Q: A leucine near the start of the target's chain meets both helix 1 and helix 3 of a 67-residue minibinder. The target is citrate lyase holo-[acyl-carrier protein] synthase from Eubacteriales.

Target sequence: MMKDILQDREERYNTILNLINRYQLPVVCGKINYPGNHKNTVEALKAFEVLRKLLSFRYTEDSVFTEVLSGADGKSLLMVVQLTSLEAKKIAIDIESNHPLGRVFDIDVYKEDGTSIGRGEVGLESRRCFLCGEDARVCMRVKNHSLEEVLDGANRLIRKYCF

Starting binder: METLEEMIERIIKRHADKIKNPEELFEKIKEKASKMGKKEREEFLLYVALLLAGDNPDDIALVEEIV

Folding the sequences together gives this model.
């Protein structure tokens, strides 16, 4: 279970490195930040389809390659984009900040050197916890919510939007 | 074949821009693991690797919390 997710994550990263090597362009990776070890629930998959369509729309004019990956870590969308990594990251942050499901989205932008670009590199603050509104890193550090609470919150948000 | 510790070090380097002190974090992980029995150590390192490999800042921050 954990080993299957770890293997899937490493295979995804290797795919991203291969795309970077081939295209010498940034790679956008969109996935759902879904709590727990069961990444392919009905809710997670519905949220992913919303994200996939949104990313496809927002990057349409700049996309030169797209692929959906599936596995133990859920689904992810990889897009090679004809943008700078900074431009791509600003679009990703706009989506995460302004979409009703944005707080369960996890949109990473990988630079040409294989490292991902952080929110701080674009001058923005850390993400907020979708349950309490505190800084997400602080909330995780003090273990402010149980896994059950976080999962229930994510599912309620997804079900409210997708139904 | 890459060990879990080697994998963790490599992934920490990939997240260097998101980790306040990457070298210190890796040393803390090794120190905590060194106090564990073989099975517990493997489970701990697998959990740490899983969190880091997700590339999610929240999970990376959790690793810094548990060490």
């Amino acid at each position: 279970m954990m080993k299957d997710i770890l293997q899937d994550r490493e295979e995804r990263y290797n795919t991203i490195l291969n795309l970077i090597n081939r295209y010498q362009l940034p790679v956008v990776c969109g996935k759902i930040n879904y709590p727990g070890n069961h990444k392919n629930t009905v809710e997670a998959l519905k949220a992913f389809e919303v994200l996939r369509k949104l990313l496809s729309f927002r990057y349409t004019e700049d996309s030169v390659f797209t692929e959906v990956l599936s596995g133990a870590d859920g689904k992810s969308l990889l897009m090679v984009v004809q943008l700078t990594s900074l431009e791509a990251k600003k679009i990703a942050i706009d989506i995460e900040s302004n979409h009703p499901l944005g707080r369960v989205f996890d949109i990473d932008v990988y630079k040409e050197d294989g490292t991902s670009i952080g929110r701080g590199e674009v001058g923005l603050e850390s993400r907020r916890c979708f349950l309490c509104g505190e800084d997400a890193r602080v909330c995780m550090r003090v273990k402010n919510h149980s896994l059950e609470e976080v999962l229930d919150g994510a599912n309620r948000l997804i079900r409210k939007y997708c139904f | 074949m890459e060990t879990l510790e080697e994998m963790i070090e490599r992934i920490i380097k990939r997240h260097a821009d998101k980790i306040k002190n990457p070298e210190e974090l890796f040393e803390k992980i090794k120190e905590k693991a060194s106090k564990m029995g073989k099975k517990e150590r493997e489970e701990f390192l697998l959990y740490v690797a899983l969190l880091l490999a997700g590339d999610n800042p929240d999970d990376i921050a959790l690793v810094e919390e548990i060490v």

What surrounds that leucine?

A: It is target L6, in a helical stretch that also presents M2, R9, E10 and Y13. Every structure and outcome here is computed by a model, not measured. Each round compares a variant with the incumbent, the best design so far.

Q: The first substitution is M7Y, in binder helix 1, where methionine rests against target L6. How does it fare?

A: Computed binding goes down sharply, and the model cannot place the binder with confidence. A rigid ring may fit poorly where a flexible chain lies against the leucine.

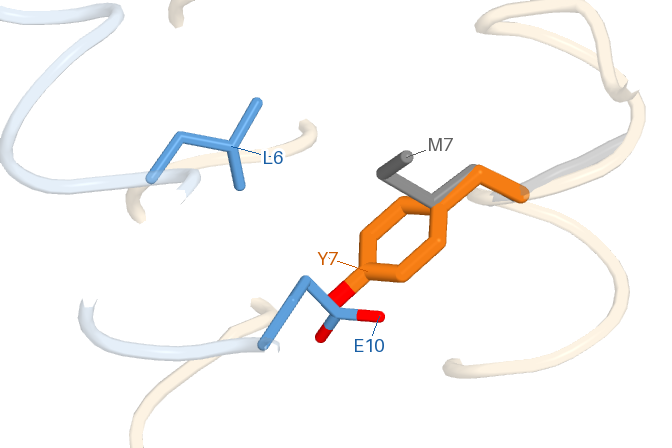
M7Y near target L6 and E10, overlaid on the incumbent's pose, with the old side chain gray, the new one orange and target residues blue. Only one of the repeated predictions is pictured each time, with dashes for its possible hydrogen bonds; the description keeps to bonds found in a majority of the models.

Q: What about D17Y? That helix 1 aspartate sits close to a like charge, target E121.

A: It comes out far behind in the prediction, with no reliable bound arrangement. Removing a repulsion sounds helpful, but the bulk of tyrosine may cost more than that relief is worth.

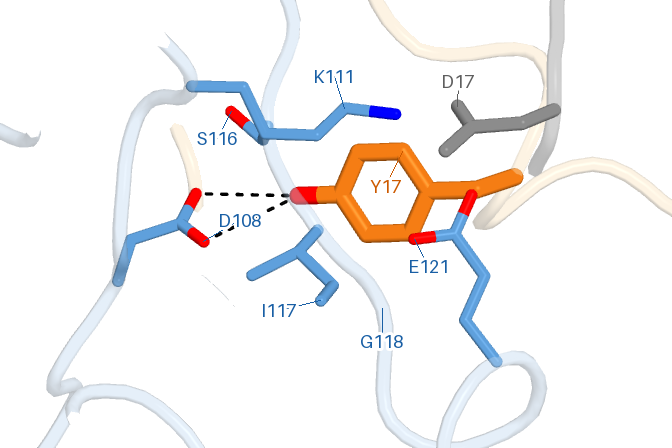
D17Y among target K111, S116, G118 and E121.

Q: In binder helix 3, A49 touches target L6. What does A49M do?

A: It is predicted to impair binding severely, and the binder's position becomes uncertain. Alanine probably lets the helix approach the leucine more closely than methionine can.

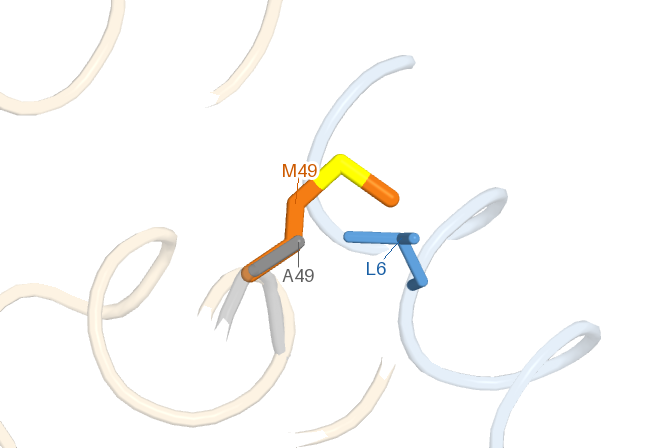
A49M beside target L6, overlaid on the incumbent's pose.

Q: A turn further along, binder A53 lies against target R9. And A53M?

A: That is computed to be strongly unfavorable. No dependable complex emerges, so crowding by the longer side chain is only an inference.

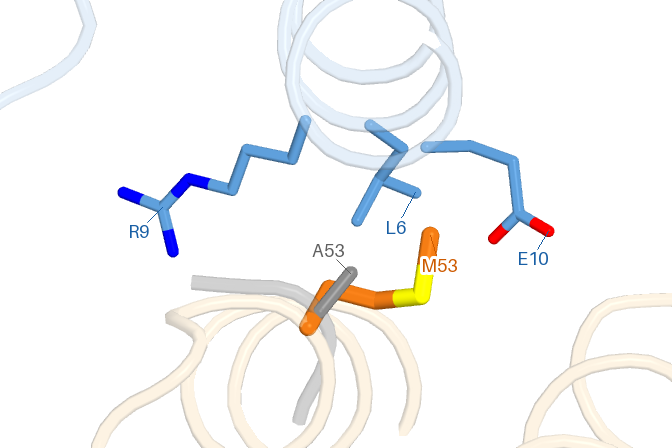
A53M with target L6, R9 and E10.

Q: Binder L50, also in helix 3, contacts target M2, I5, L6 and R9, with a backbone hydrogen bond to R9. What happens with L50K?

A: Computed binding drops steeply, leaving no trustworthy placement. Leucine seems well matched to this largely nonpolar patch, where lysine would have to bury a charge.

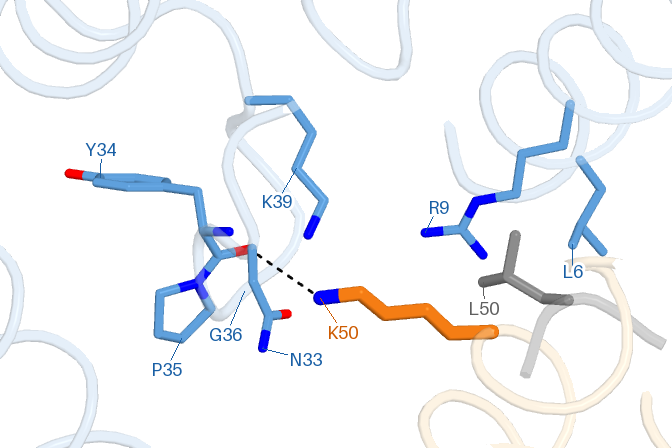
L50K with target residues including L6, R9, N33 and K39.

Q: How about M7R, replacing the binder methionine that touches target L6?

A: It is predicted to be very damaging, and the model finds no convincing way to dock it. Since tyrosine also fares badly, this position appears to prefer a flexible, nonpolar side chain.

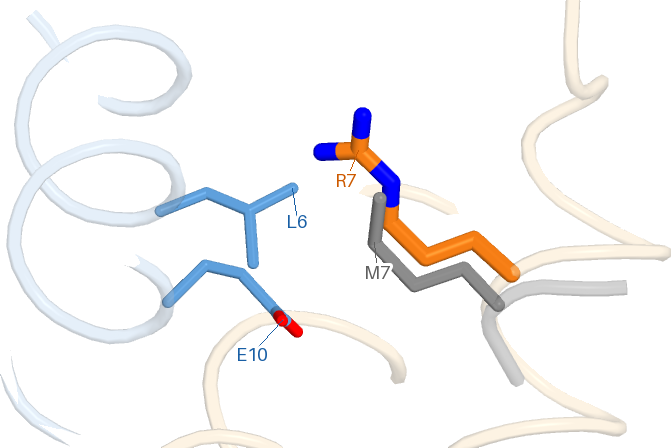
M7R next to target L6 and E10.

Q: Binder P57, in helix 4, only grazes target R137. What comes of P57E?

A: It comes out ahead in the prediction and becomes the incumbent. Binder E57 lies against target G118 and R119 and hydrogen-bonds to the R119 backbone, which proline's side chain cannot do. Elsewhere, binder R14 gains a backbone-to-backbone hydrogen bond with target S116, binder H15 also bonds to that serine, and binder D17 forms a salt bridge with target K111. The benefit may combine a local anchor with a small resettling of helix 1.

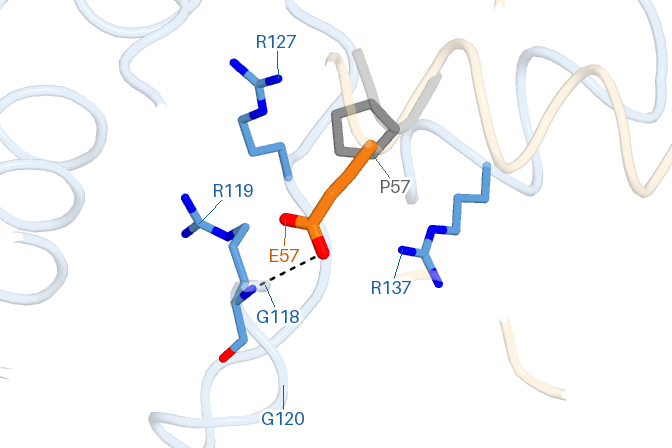
P57E with target G118, R119, R127 and R137.

Q: With E57 carried forward, what does A53N do at the binder alanine touching target R9?

A: Computed binding falls a long way. Binder N53 reaches target L6 and hydrogen-bonds to target E10, while binder H15 meets target Y110. However, hydrogen bonds from binder K18 to target S116 and from binder N56 to target D106 disappear. Accommodating asparagine probably shifts the binder at the expense of contacts further away.

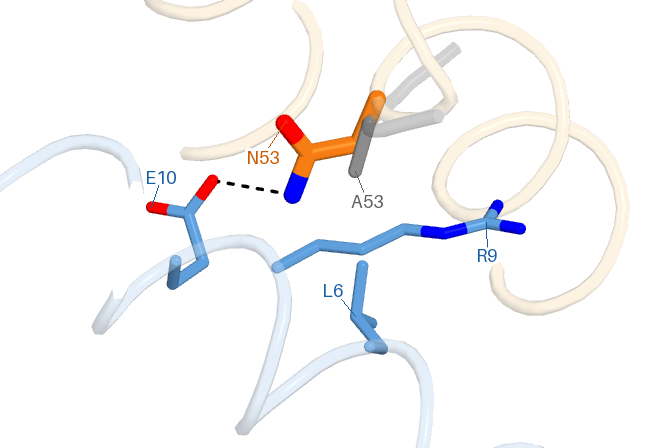
A53N alongside target L6, R9 and E10.

Q: And A53G, which removes the methyl group facing target R9?

A: It is computed to be unfavorable, though less drastically. Binder G53 hardly reaches the arginine, binder L50 stops packing against it, and binder N56 loses its hold on target D106. A new salt bridge from binder D58 to target R137 apparently does not compensate. Alanine seems to fill this space without crowding it.

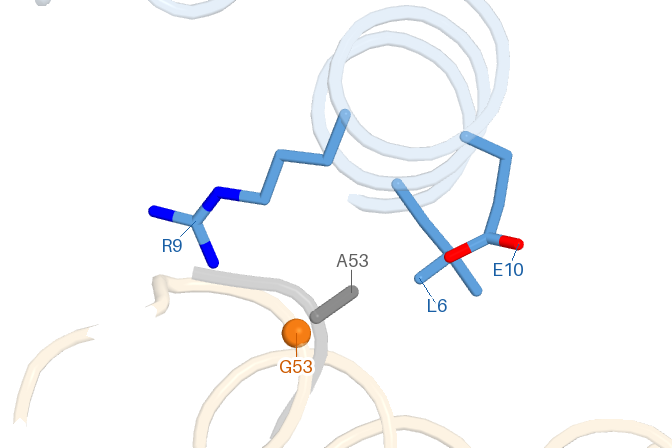
A53G facing target L6, R9 and E10.

Q: Binder L46, in helix 3, leans on target M2 and K3. How does L46D compare?

A: It is predicted to be tolerated, finishing about level, so the incumbent keeps its leucine. Binder D46 makes no consistent target contact, and binder D58 gains a salt bridge with target R137. The leucine's contact at the tip of the target chain may be worth little, or the new pairing may offset its loss.

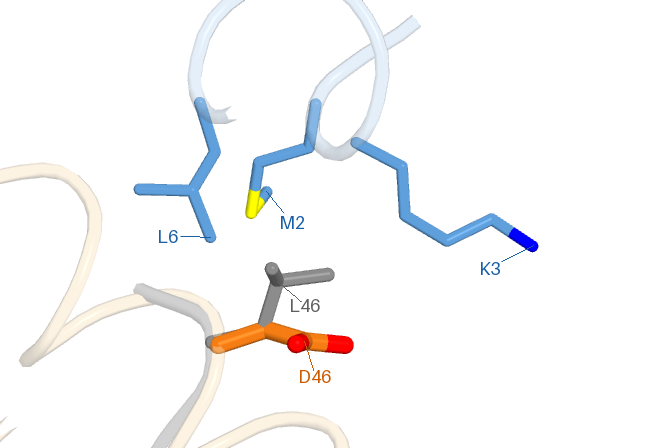
L46D near target M2, K3 and L6.

Q: In helix 1, binder R14 forms a salt bridge with target E10, lies against target Y13 and shares a backbone hydrogen bond with target S116. What about R14K?

A: The variant lands far behind in the prediction, without a credible bound pose. Lysine keeps the charge, which suggests that arginine's reach or its flat, hydrogen-bonding guanidinium group matters.

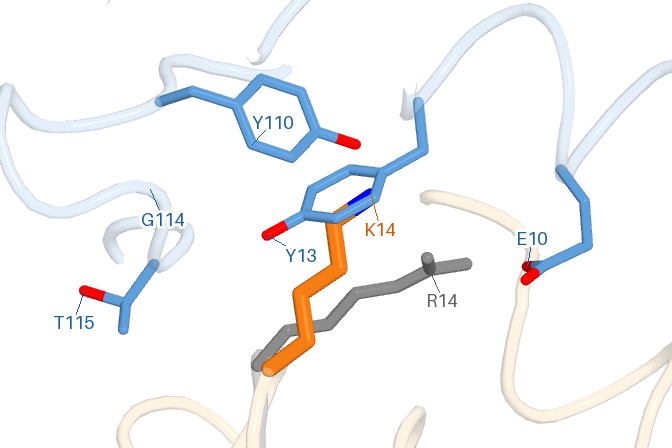
R14K overlaid on the incumbent's pose, with target residues including E10, Y13 and Y110.

Q: What does A53W make of the binder alanine's contact with target R9?

A: It is predicted to impair binding greatly, and no clear docking remains. Tryptophan is probably too large, in keeping with methionine and asparagine here.

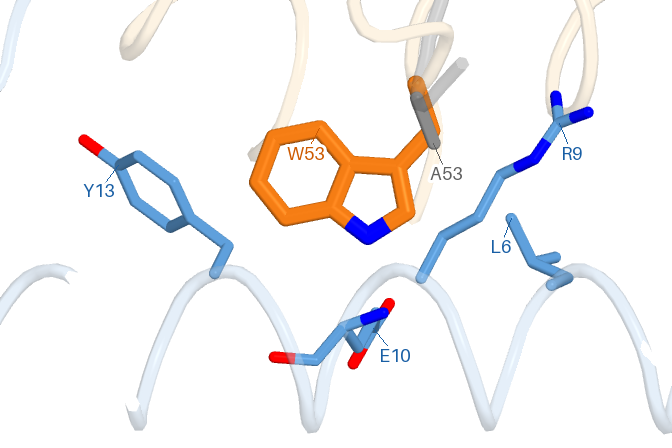
A53W with target L6, R9, E10 and Y13.

Q: And L50Y, at the binder leucine nestled among target M2, I5, L6 and R9?

A: Computed binding goes down heavily, with the complex too uncertain to read contacts from. Taken with lysine, this suggests that the patch needs leucine's compact shape as well as its nonpolar character.

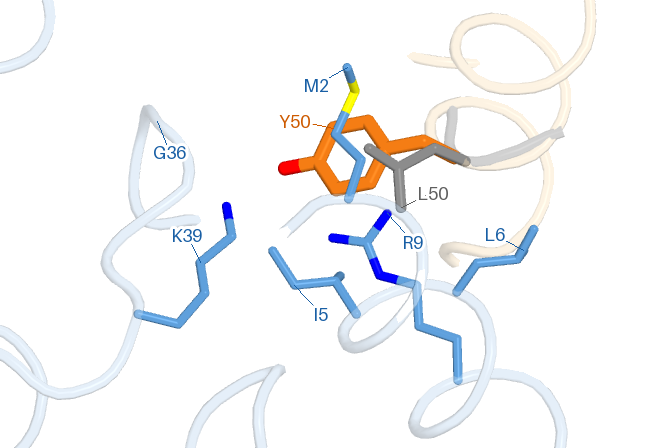
L50Y overlaid on the incumbent's pose, near target M2, I5, L6 and R9.

Q: Binder G54, at the end of helix 3, makes a backbone hydrogen bond to target K31. What follows from G54Y?

A: It is predicted to improve binding, and it joins E57 in the incumbent. The ring settles against target R9, K31, N33 and D106, probably filling space that glycine leaves empty. Binder K18 gains a hydrogen bond to the target S116 backbone, and binder D58 packs and pairs with target R137. The variant leads despite losing the bonds from binder R14 and H15 to target S116 and from binder D17 to target K111.

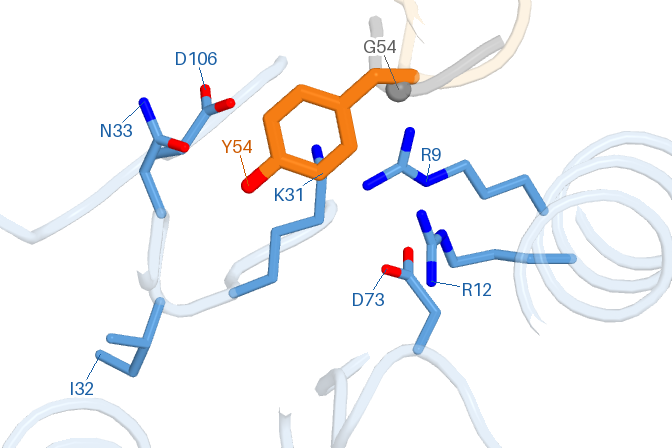
G54Y among target R9, K31, I32, N33 and D106.

Q: Binder R14 still pairs with target E10 and touches target Y13. How does R14M do?

A: It is computed to be highly unfavorable, and the model loses confidence in where the binder sits. Methionine could offer packing but no salt bridge. With lysine also far behind, the site seems to want arginine's charge and shape together.

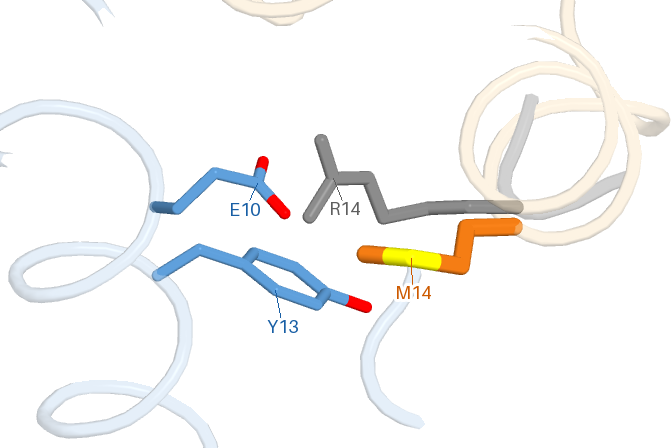
R14M beside target E10 and Y13, overlaid on the incumbent's pose.

Q: In the loop after helix 3, binder D55 touches and hydrogen-bonds to target Y110. What is the effect of D55G?

A: Computed binding goes up, so G55 is carried forward with Y54 and E57. The glycine merely brushes target D108, but binder R14 and H15 now lie against target Y110, and R14 regains its backbone bond with target S116. Binder K18 gives up its packing on that serine and its bond to the serine's backbone, and binder E57 leaves target G118. Removing the aspartate may let helix 1 close in on the tyrosine, or glycine may relax the loop.

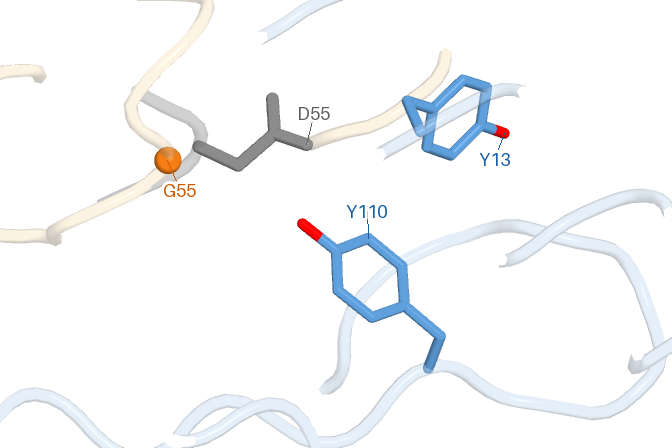
D55G with target Y13 and Y110.

Q: Binder K20 sits in a loop and has no lasting contact with the target. What about K20D?

A: Computed binding is essentially unchanged, and the incumbent stays. The aspartate finds no steady partner either, which probably explains why reversing the charge matters so little.

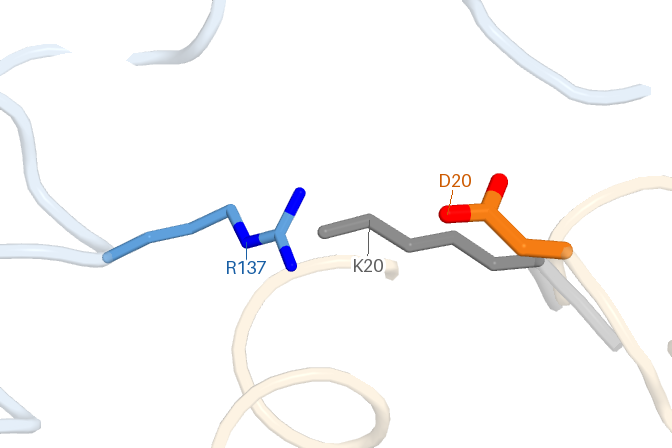
K20D shown with target R137.

Q: Which design stands best overall?

A: The one carrying G54Y+D55G+P57E, which comes out far ahead of the start in the prediction and has a confidently modelled interface.

Its sequence: METLEEMIERIIKRHADKIKNPEELFEKIKEKASKMGKKEREEFLLYVALLLAYGNEDDIALVEEIV

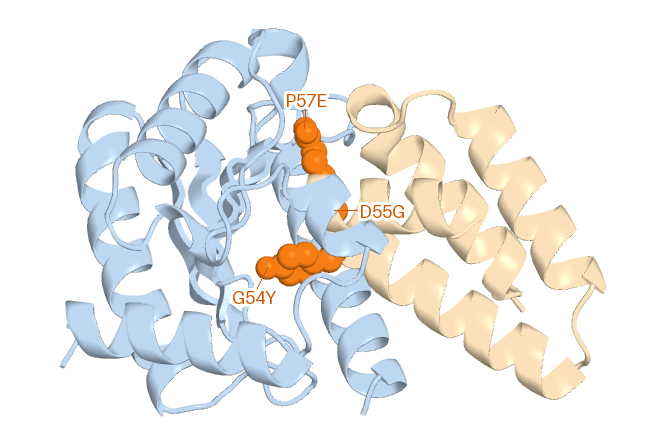
The whole final complex, with the target pale blue, the binder pale orange and the side chains that differ from the start as orange spheres.

Q: So what does this target want from a binder?

A: The predictions favor a close, nonpolar fit around target L6 and R9, supplied by binder M7, A49, L50 and A53. They also favor arginine at binder position 14, pairing with target E10 and lying against target Y13 and Y110. Beyond that core, they prefer tyrosine at binder position 54 to reach target K31, N33 and D106, glycine at 55, and glutamate at 57 to bond with the target R119 backbone. Binder R10, K18 and E65 form modelled salt bridges with target E10, D108 and R141 respectively, though no round tests them.

Binder positions 20 and 46 are predicted to tolerate aspartate. The changes to avoid, by these predictions, are enlarging binder A49 or A53, trimming A53 to glycine, putting tyrosine or a positive charge at 7 or 50, placing tyrosine at 17, and exchanging R14 even for lysine.